Designing an antibody against a toprim domain

The target is a toprim domain-containing protein from Enterobacteriaceae, possibly just one domain of it. The site combines hydrophobic strand residues, the end of a helix and a loop rich in aspartate. The binder is an antibody Fv, numbered sequentially along each chain. All structures and binding effects here are computed estimates, still awaiting experimental confirmation.

Target: MHKGVFTDKEGQKTFIPAYDVQGKQWTMQYINEDGTKRFAKNARKEGCFHVVGGLDALKESPVLIVAEGYATAGSITEATNMPTVAAFDSGNLEPVAKALKEAYPDKPIIIAGDDDILSHAK

Starting design: VH: QVQLKESGPGLVAPSQSLSITCTVSGFSLTSYAVNWIRQPPGKGLEWLGMITKKGRTAYNSALKSRLSITKDNSKSQVFLKMNSLQTDDTARYYCARSHSSLFPLLLFHYWGQGTLVTVSA VL: DIQMTQTTSSLSASLGDRVTISCRASHDVYSMLNWYQQKPDGTLKLLIYYAKRLQSGVPSRFSGSGSGTDYSLTISNLEQEDVATYFCQQSYGNTVTFGGGTKLEIK

Folding the sequences together gives this model.
Amino acid sequence: MHKGVFTDKEGQKTFIPAYDVQGKQWTMQYINEDGTKRFAKNARKEGCFHVVGGLDALKESPVLIVAEGYATAGSITEATNMPTVAAFDSGNLEPVAKALKEAYPDKPIIIAGDDDILSHAK
Amino acid sequence: QVQLKESGPGLVAPSQSLSITCTVSGFSLTSYAVNWIRQPPGKGLEWLGMITKKGRTAYNSALKSRLSITKDNSKSQVFLKMNSLQTDDTARYYCARSHSSLFPLLLFHYWGQGTLVTVSA
Amino acid sequence: DIQMTQTTSSLSASLGDRVTISCRASHDVYSMLNWYQQKPDGTLKLLIYYAKRLQSGVPSRFSGSGSGTDYSLTISNLEQEDVATYFCQQSYGNTVTFGGGTKLEIK
Repeated sequence: MHKGVFTDKEGQKTFIPAYDVQGKQWTMQYINEDGTKRFAKNARKEGCFHVVGGLDALKESPVLIVAEGYATAGSITEATNMPTVAAFDSGNLEPVAKALKEAYPDKPIIIAGDDDILSHAK
Repeated sequence: QVQLKESGPGLVAPSQSLSITCTVSGFSLTSYAVNWIRQPPGKGLEWLGMITKKGRTAYNSALKSRLSITKDNSKSQVFLKMNSLQTDDTARYYCARSHSSLFPLLLFHYWGQGTLVTVSA
Repeated sequence: DIQMTQTTSSLSASLGDRVTISCRASHDVYSMLNWYQQKPDGTLKLLIYYAKRLQSGVPSRFSGSGSGTDYSLTISNLEQEDVATYFCQQSYGNTVTFGGGTKLEIK
């Protein structure tokens, strides 16, 4: 379980807060027992993300790794001990990468794709 | 216990093809990527390529035209084929496990012992 | 491709010494630089990953440092079991490349 991620009292749902680059939470994703994923209604999602390993670790990282899903981001952080940004879906990858590039212009961005192959982002 | 073991022909004539098998145990090829690395005698290490858990491949660009990596998940085997062998392909050939999501961030935590292949007339 | 250079190919030291092995990349590798130990029998072991992180089970007398294009592996309090060849490896580029290796011997 990563910083800010929690389960409900019944252990049935997992809640993943979504933040901007300044650490302000705008929404959350929740994952049901069956794996279905939802966002809090009426909350900003675009350009928001969760950092597995925490935002402070991201600031210290020499590279910015972005994965589409939280589970993939968790796997990468577990394997590498590096913070990994979860964008939640493919449509949010570009807004998240743009926000990260604006905040950390000198850091390369690496995208984790669907086939478990990482690539350099432009 | 995670183990990788290479099995190859030992001696191969120039212009022929090399086939080496990496047999793995203690993990599933559907969960991890396998890489091939070689070392010519008295020299350094050269990454040849990899096959991901889903079967996609990436190759060293200098050797790509001569290399093919395939696998059989049910037999826990990964195969390296290299065409048009020359004497400078003489090397110890290793397989090594990595996490698929880590390319280009590859780490090689587990290595086989390596198998020597000599290319000689 | 990113070339990795270990300018010292061979190095002799005494037991208990502090030894530093250098590695230079042709391009910034953003600390995506790993160190491996190869024993005389050819067996390979990961020592340090991402420039500074000590792999589980590796003695703390091994340490890594550096950033950008210049990296180092330091072995403090050298022991007989440290007789090996040491390779750096970059994992930032689109392909994997290794340094040429530095062979460490005890005199």

Each mutant is compared with the template, the best design so far.

1. With glycine in place of heavy-chain Ser100 and threonine in place of heavy-chain Leu105, both in CDR-H3, how does the mutant fare? Prediction: about equally, so the template stays. Glycine only grazes target Asp116, where serine packed. Leucine covered target Ile65, Ile110 and Leu118, while the smaller threonine reaches only Ile65. A new hydrogen bond from heavy-chain Tyr32 to target Glu78 may help offset this.

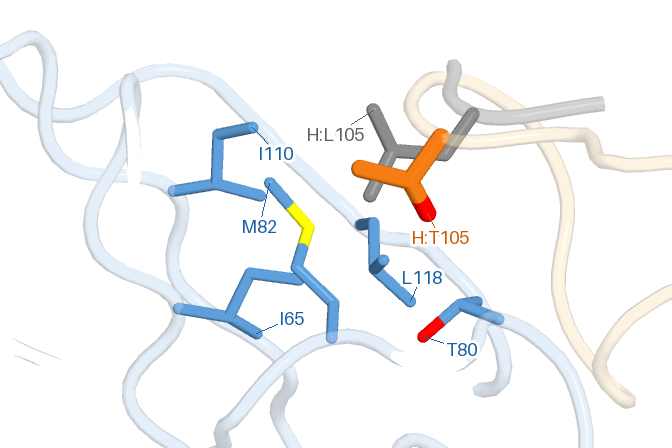
Threonine in place of heavy-chain Leu105 near target Ile65, Ile110 and Leu118, with the old side chain gray, the new orange and the target blue. Throughout, dashed lines are the polar contacts of just the one model drawn; the text follows the consensus of the predictions, so the two can differ.

2. Do histidine in place of heavy-chain Lys53, lysine in place of light-chain Tyr30 and threonine in place of light-chain Tyr92 weaken or strengthen predicted binding? Prediction: they weaken it greatly. In the template, Lys53 forms a salt bridge with target Asp116, and both tyrosines rest on target Pro108. The mutant has no reliable pose, but giving up a charge and both rings is a plausible cause.

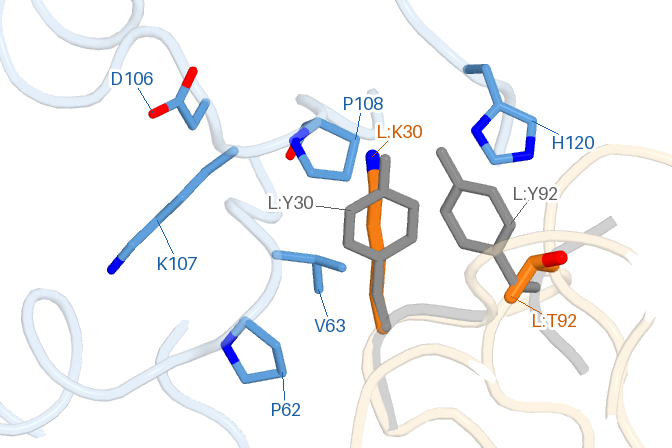
Threonine and lysine in place of light-chain Tyr92 and Tyr30, overlaid on the template pose near target Val63, Pro108 and His120.

3. Can a mutant with tryptophan in place of Arg56, alanine in place of Phe103 and isoleucine in place of Leu107, all heavy-chain, out-bind the template? Prediction: no, it falls far short, and its placement is uncertain. Tryptophan cannot reproduce the salt bridge from Arg56 to target Asp115, and alanine offers little to target Ile117, which Phe103 covers. Leu107 only brushes target Ala79, so it seems the least likely cause.

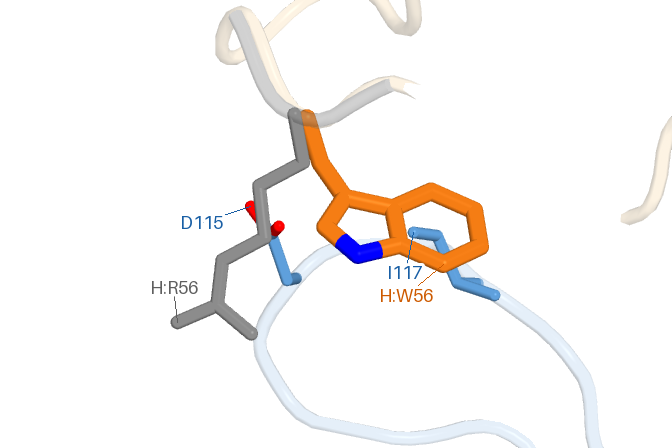
Tryptophan in place of heavy-chain Arg56, overlaid on the template pose beside target Asp115 and Ile117.

4. Should we prioritize threonine in place of heavy-chain Ser100 with histidine in place of light-chain Tyr92? Prediction: no, binding falls sharply. The template's serine sits against target Asp116, and its tyrosine against target Pro108 and His120. A smaller, more polar ring may cover the proline poorly, though without a dependable pose this is conjecture.

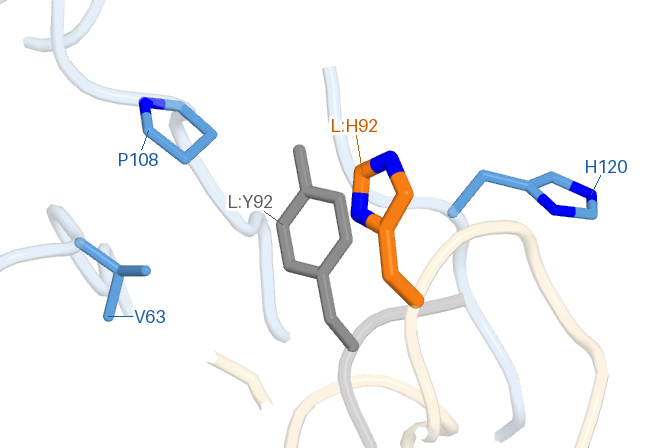
Histidine in place of light-chain Tyr92, near target Val63, Pro108 and His120.

5. How does a mutant with glutamine in place of heavy-chain Arg56 and glycine in place of light-chain Tyr30 compare? Prediction: it fares worse, with no convincing pose. Glutamine lacks the charge that pairs with target Asp115, and glycine has no side chain to lay on target Val63 and Pro108. Either could account for the decline.

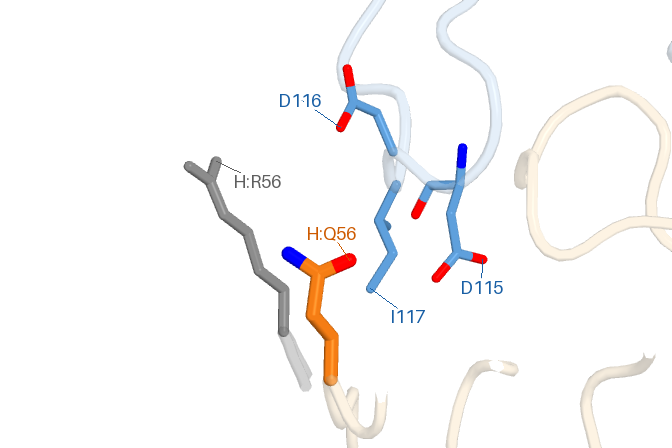
Glutamine in place of heavy-chain Arg56, beside target Asp115, Asp116 and Ile117.

6. What happens to predicted binding with histidine in place of heavy-chain Arg56, glutamate in place of light-chain Arg53 and arginine in place of light-chain Tyr92? Prediction: it weakens greatly, and the pose is unresolved. Arg53, in CDR-L2, hydrogen-bonds to the backbone of target Thr80 and Asn81, and glutamate cannot donate such bonds. The mutant also gives up the arginine facing target Asp115 and the ring on target Pro108, so the cost may be shared.

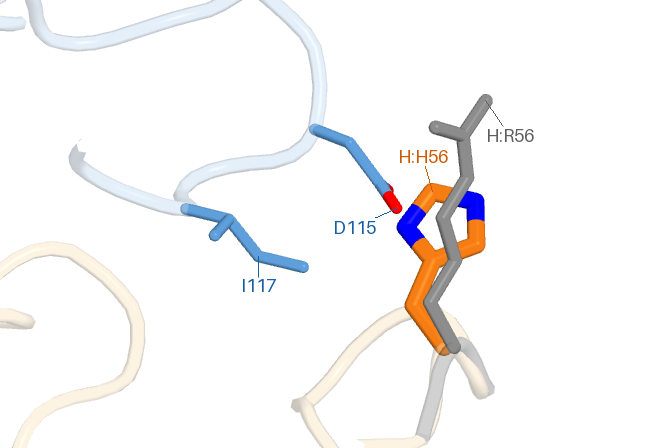
Histidine in place of heavy-chain Arg56, overlaid on the template pose beside target Asp115 and Ile117.

7. Can asparagine in place of heavy-chain Ser100, with arginine in place of light-chain Tyr30, beat the template? Prediction: no, it falls short. Asparagine adds bulk where serine meets target Asp116, and arginine brings charge where tyrosine meets the nonpolar target Val63 and Pro108. The latter looks a poor match, but no trustworthy pose is available to test that idea.

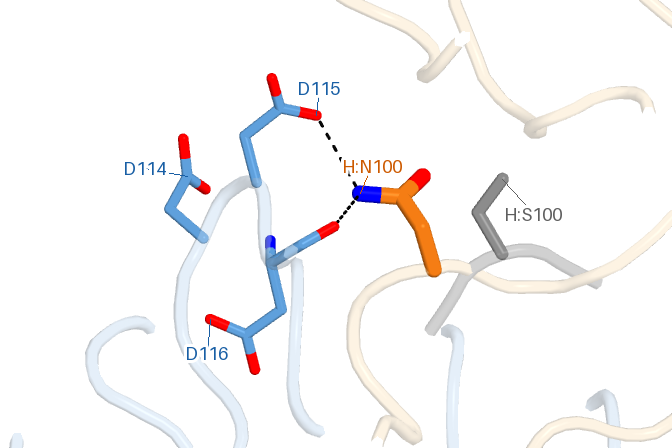
Asparagine in place of heavy-chain Ser100, near target Asp114, Asp115 and Asp116.

8. Is threonine in place of heavy-chain Ser98, with phenylalanine in place of heavy-chain Leu105, worth making? Prediction: yes, binding rises, and this becomes the template. Position 98 has no stable target contact before or after. Phenylalanine keeps target Ile65 and Leu118 and trades Ile110 for Ile76, so its larger ring plausibly suits this hydrophobic patch. The pose also shifts, and heavy-chain Thr52 gains a hydrogen bond to target Asp115, so the ring cannot take sole credit.

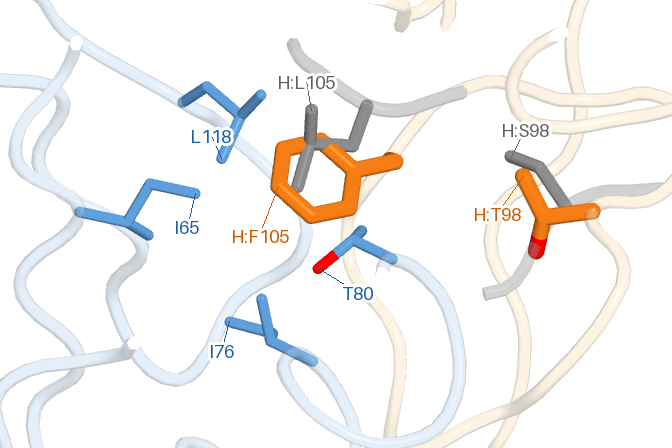
Phenylalanine and threonine in place of heavy-chain Leu105 and Ser98, with the old binder overlaid on the new pose, near target Ile65, Ile76 and Leu118.

9. How does threonine in place of heavy-chain Ser100, with tryptophan in place of light-chain Tyr92, fare? Prediction: worse. Threonine skims target Ala79, where serine had no lasting contact. Tryptophan keeps target Ile110 and His120 and adds Val63 and Pro108, but the backbone hydrogen bond to His120 goes. Heavy-chain Phe103 also moves from target Ile76 and Ala79 to Ile117. These mixed changes do not clearly explain the drop.

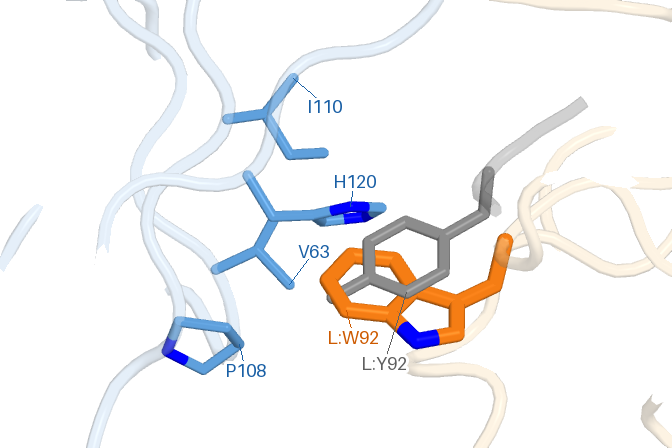
Tryptophan in place of light-chain Tyr92, among target Val63, Pro108, Ile110 and His120.

10. Do serine in place of heavy-chain Thr52, asparagine in place of heavy-chain His99 and tryptophan in place of light-chain Tyr92 weaken or strengthen predicted binding? Prediction: they strengthen it, and all are carried forward. In a shifted pose, serine keeps the hydrogen bond to target Asp115, and asparagine reaches target Ala79, where histidine had no steady hold. Tryptophan leaves target His120 and spreads over Val63, Pro108, Ile110 and Ala121. The same tryptophan appeared in the previous mutant, so accompanying edits evidently matter.

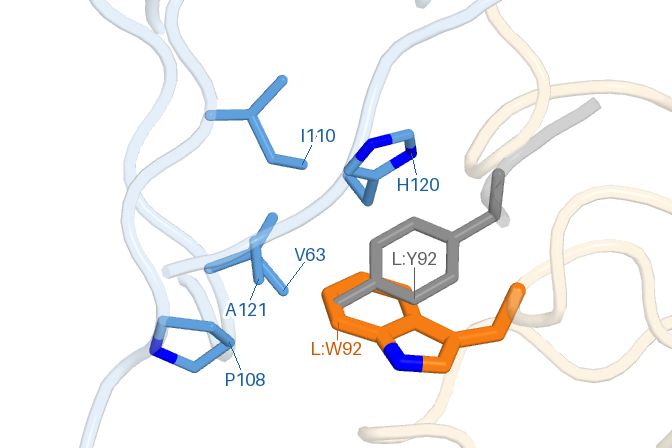
Tryptophan in place of light-chain Tyr92, among target Val63, Pro108, Ile110, His120 and Ala121.

11. Can aspartate in place of heavy-chain Ser52, tyrosine in place of heavy-chain Phe105 and arginine in place of light-chain Tyr30 out-bind the template? Prediction: no, they fall far short. With no credible pose, we can only reason from the template. Aspartate would face the like charge of target Asp115, and arginine would replace the ring on target Pro108. Tyrosine would push a hydroxyl into the largely nonpolar patch of target Val63, Ile65, Thr80, Met82 and Ile110.

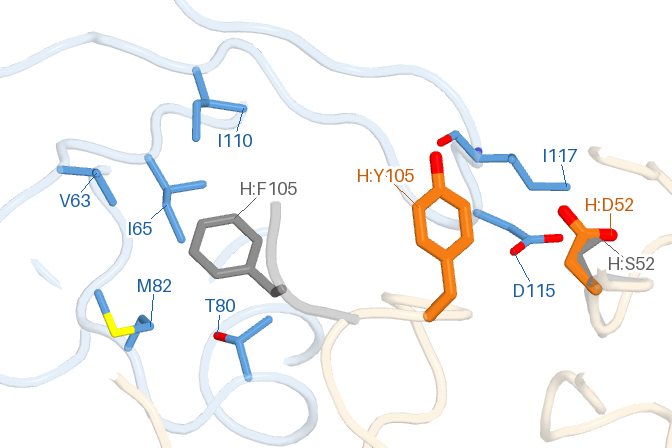
Tyrosine and aspartate in place of heavy-chain Phe105 and Ser52, overlaid on the template pose near target Ile65, Met82, Ile110 and Asp115.

12. Should we prioritize serine in place of heavy-chain Lys53, isoleucine in place of heavy-chain Asn99 and lysine in place of light-chain Arg53? Prediction: no, binding falls steeply. Serine loses the salt bridge, now with target Asp114. The light-chain lysine scarcely meets target Asn81, whose backbone arginine bonded. Isoleucine still touches target Ala79, so the lost polar links seem the likelier explanation.

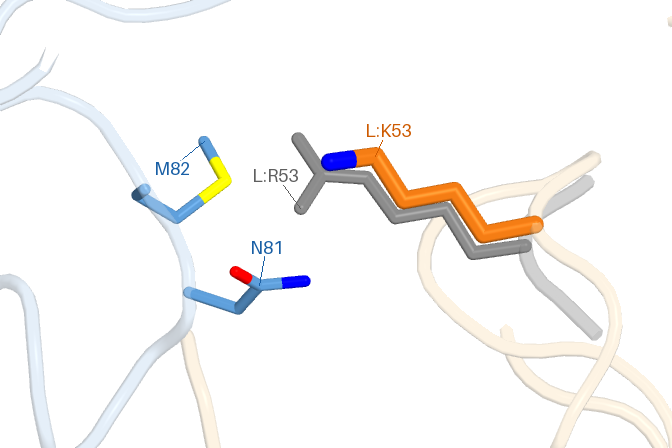
Lysine in place of light-chain Arg53, beside target Asn81 and Met82.

13. How does methionine in place of heavy-chain Ser100, with isoleucine in place of heavy-chain Leu107, compare? Prediction: it fares better and becomes the template. Methionine lies against target Ala79, as serine did, while position 107 has no persistent contact either way. Heavy-chain Asn99 and Ser101 gain hydrogen bonds to the backbone of target Ala79 and Asp116 respectively, although Ser101 releases Asp115. The benefit may therefore be indirect, through a better-seated CDR-H3.

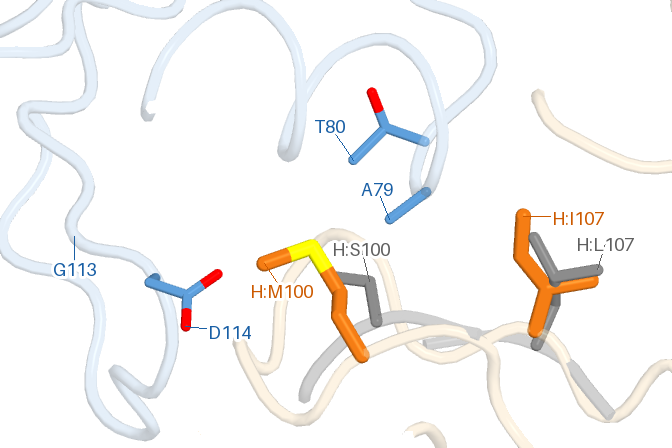
Methionine and isoleucine in place of heavy-chain Ser100 and Leu107, with target Ala79, Thr80, Gly113 and Asp114.

14. Do glycine in place of heavy-chain Ser52 and isoleucine in place of heavy-chain Phe103 raise or lower predicted binding? Prediction: they lower it greatly. Glycine has no hydroxyl, and the hydrogen bond to target Asp115 disappears. Isoleucine preserves the backbone bond to target Ile117 and the packing on Ile117 and Leu118. That points toward the glycine, though losing the ring may also matter.

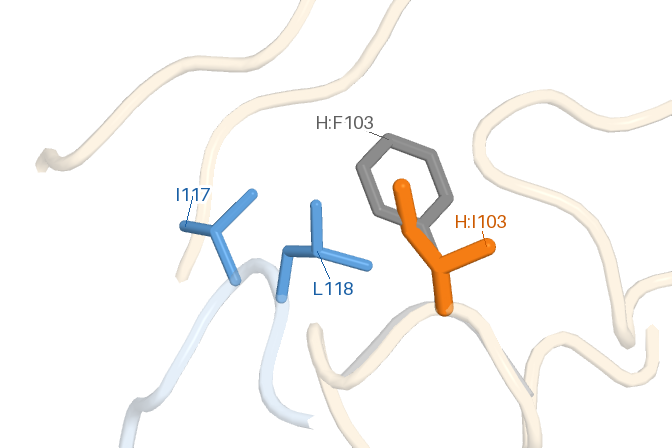
Isoleucine in place of heavy-chain Phe103, against target Ile117 and Leu118.

15. Can arginine in place of heavy-chain Lys54, with glutamate in place of light-chain Tyr30, outdo the template? Prediction: no, it falls short. Position 54 still touches target Asp115 and position 30 still touches target Pro108, while light-chain Asn94 loses its packing on target Ser119. The contacts explain little, though a carboxylate probably suits proline less well than an aromatic ring does.

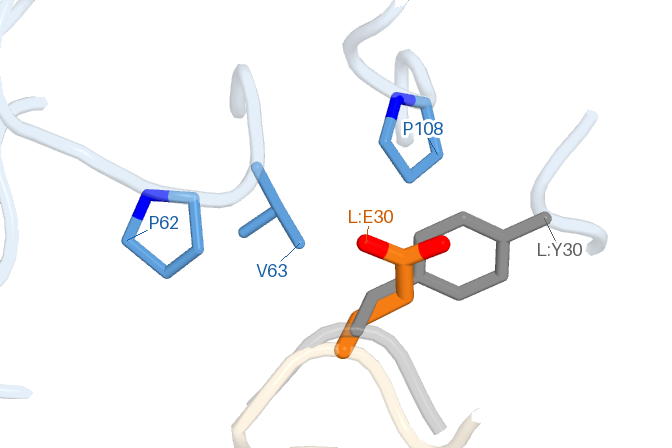
Glutamate in place of light-chain Tyr30, near target Pro62, Val63 and Pro108.

The best design is mutant 13, predicted to bind far better than the start, with a confidently modelled interface. It carries heavy-chain Ser52, Thr98, Asn99, Met100, Phe105 and Ile107, plus light-chain Trp92.

Final design: VH: QVQLKESGPGLVAPSQSLSITCTVSGFSLTSYAVNWIRQPPGKGLEWLGMISKKGRTAYNSALKSRLSITKDNSKSQVFLKMNSLQTDDTARYYCARTNMSLFPFLIFHYWGQGTLVTVSA VL: DIQMTQTTSSLSASLGDRVTISCRASHDVYSMLNWYQQKPDGTLKLLIYYAKRLQSGVPSRFSGSGSGTDYSLTISNLEQEDVATYFCQQSWGNTVTFGGGTKLEIK

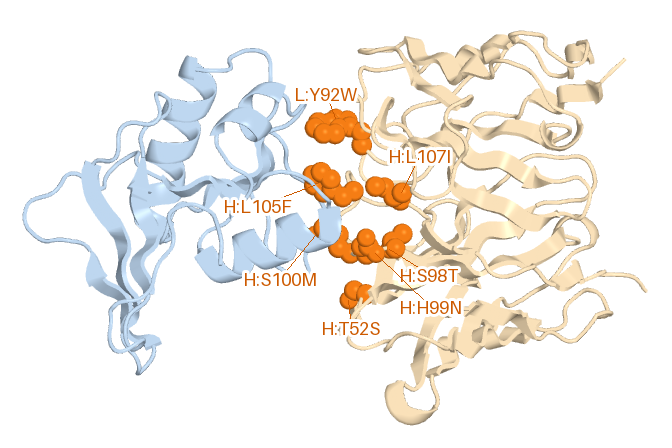
The final complex, with the target pale blue, the binder pale orange and side chains that differ from the start as orange spheres.

What does this target want? The predictions favor aromatic rings on its hydrophobic surfaces: heavy-chain Phe105 on target Val63, Ile65, Met82 and Ile110, heavy-chain Phe103 on Ile117 and Leu118, and light-chain Tyr30 and Trp92 around Pro108. Along the target's acidic loop, they favor donors and positive charge, with heavy-chain Ser52 and Arg56 at Asp115 and heavy-chain Lys53 at Asp114. Heavy-chain Leu102 and Phe103 pair with that loop's backbone. At the target's helix end, they favor heavy-chain Asn99 and Met100 against Ala79, and light-chain Arg53 bonding to the backbone of Asn81.

Since edits always came in combination, individual preferences remain inferences. On that basis, the predictions argue against putting a carboxylate beside target Asp115, removing the donors and charges along the acidic loop, or swapping the rings around target Pro108 for small or charged side chains.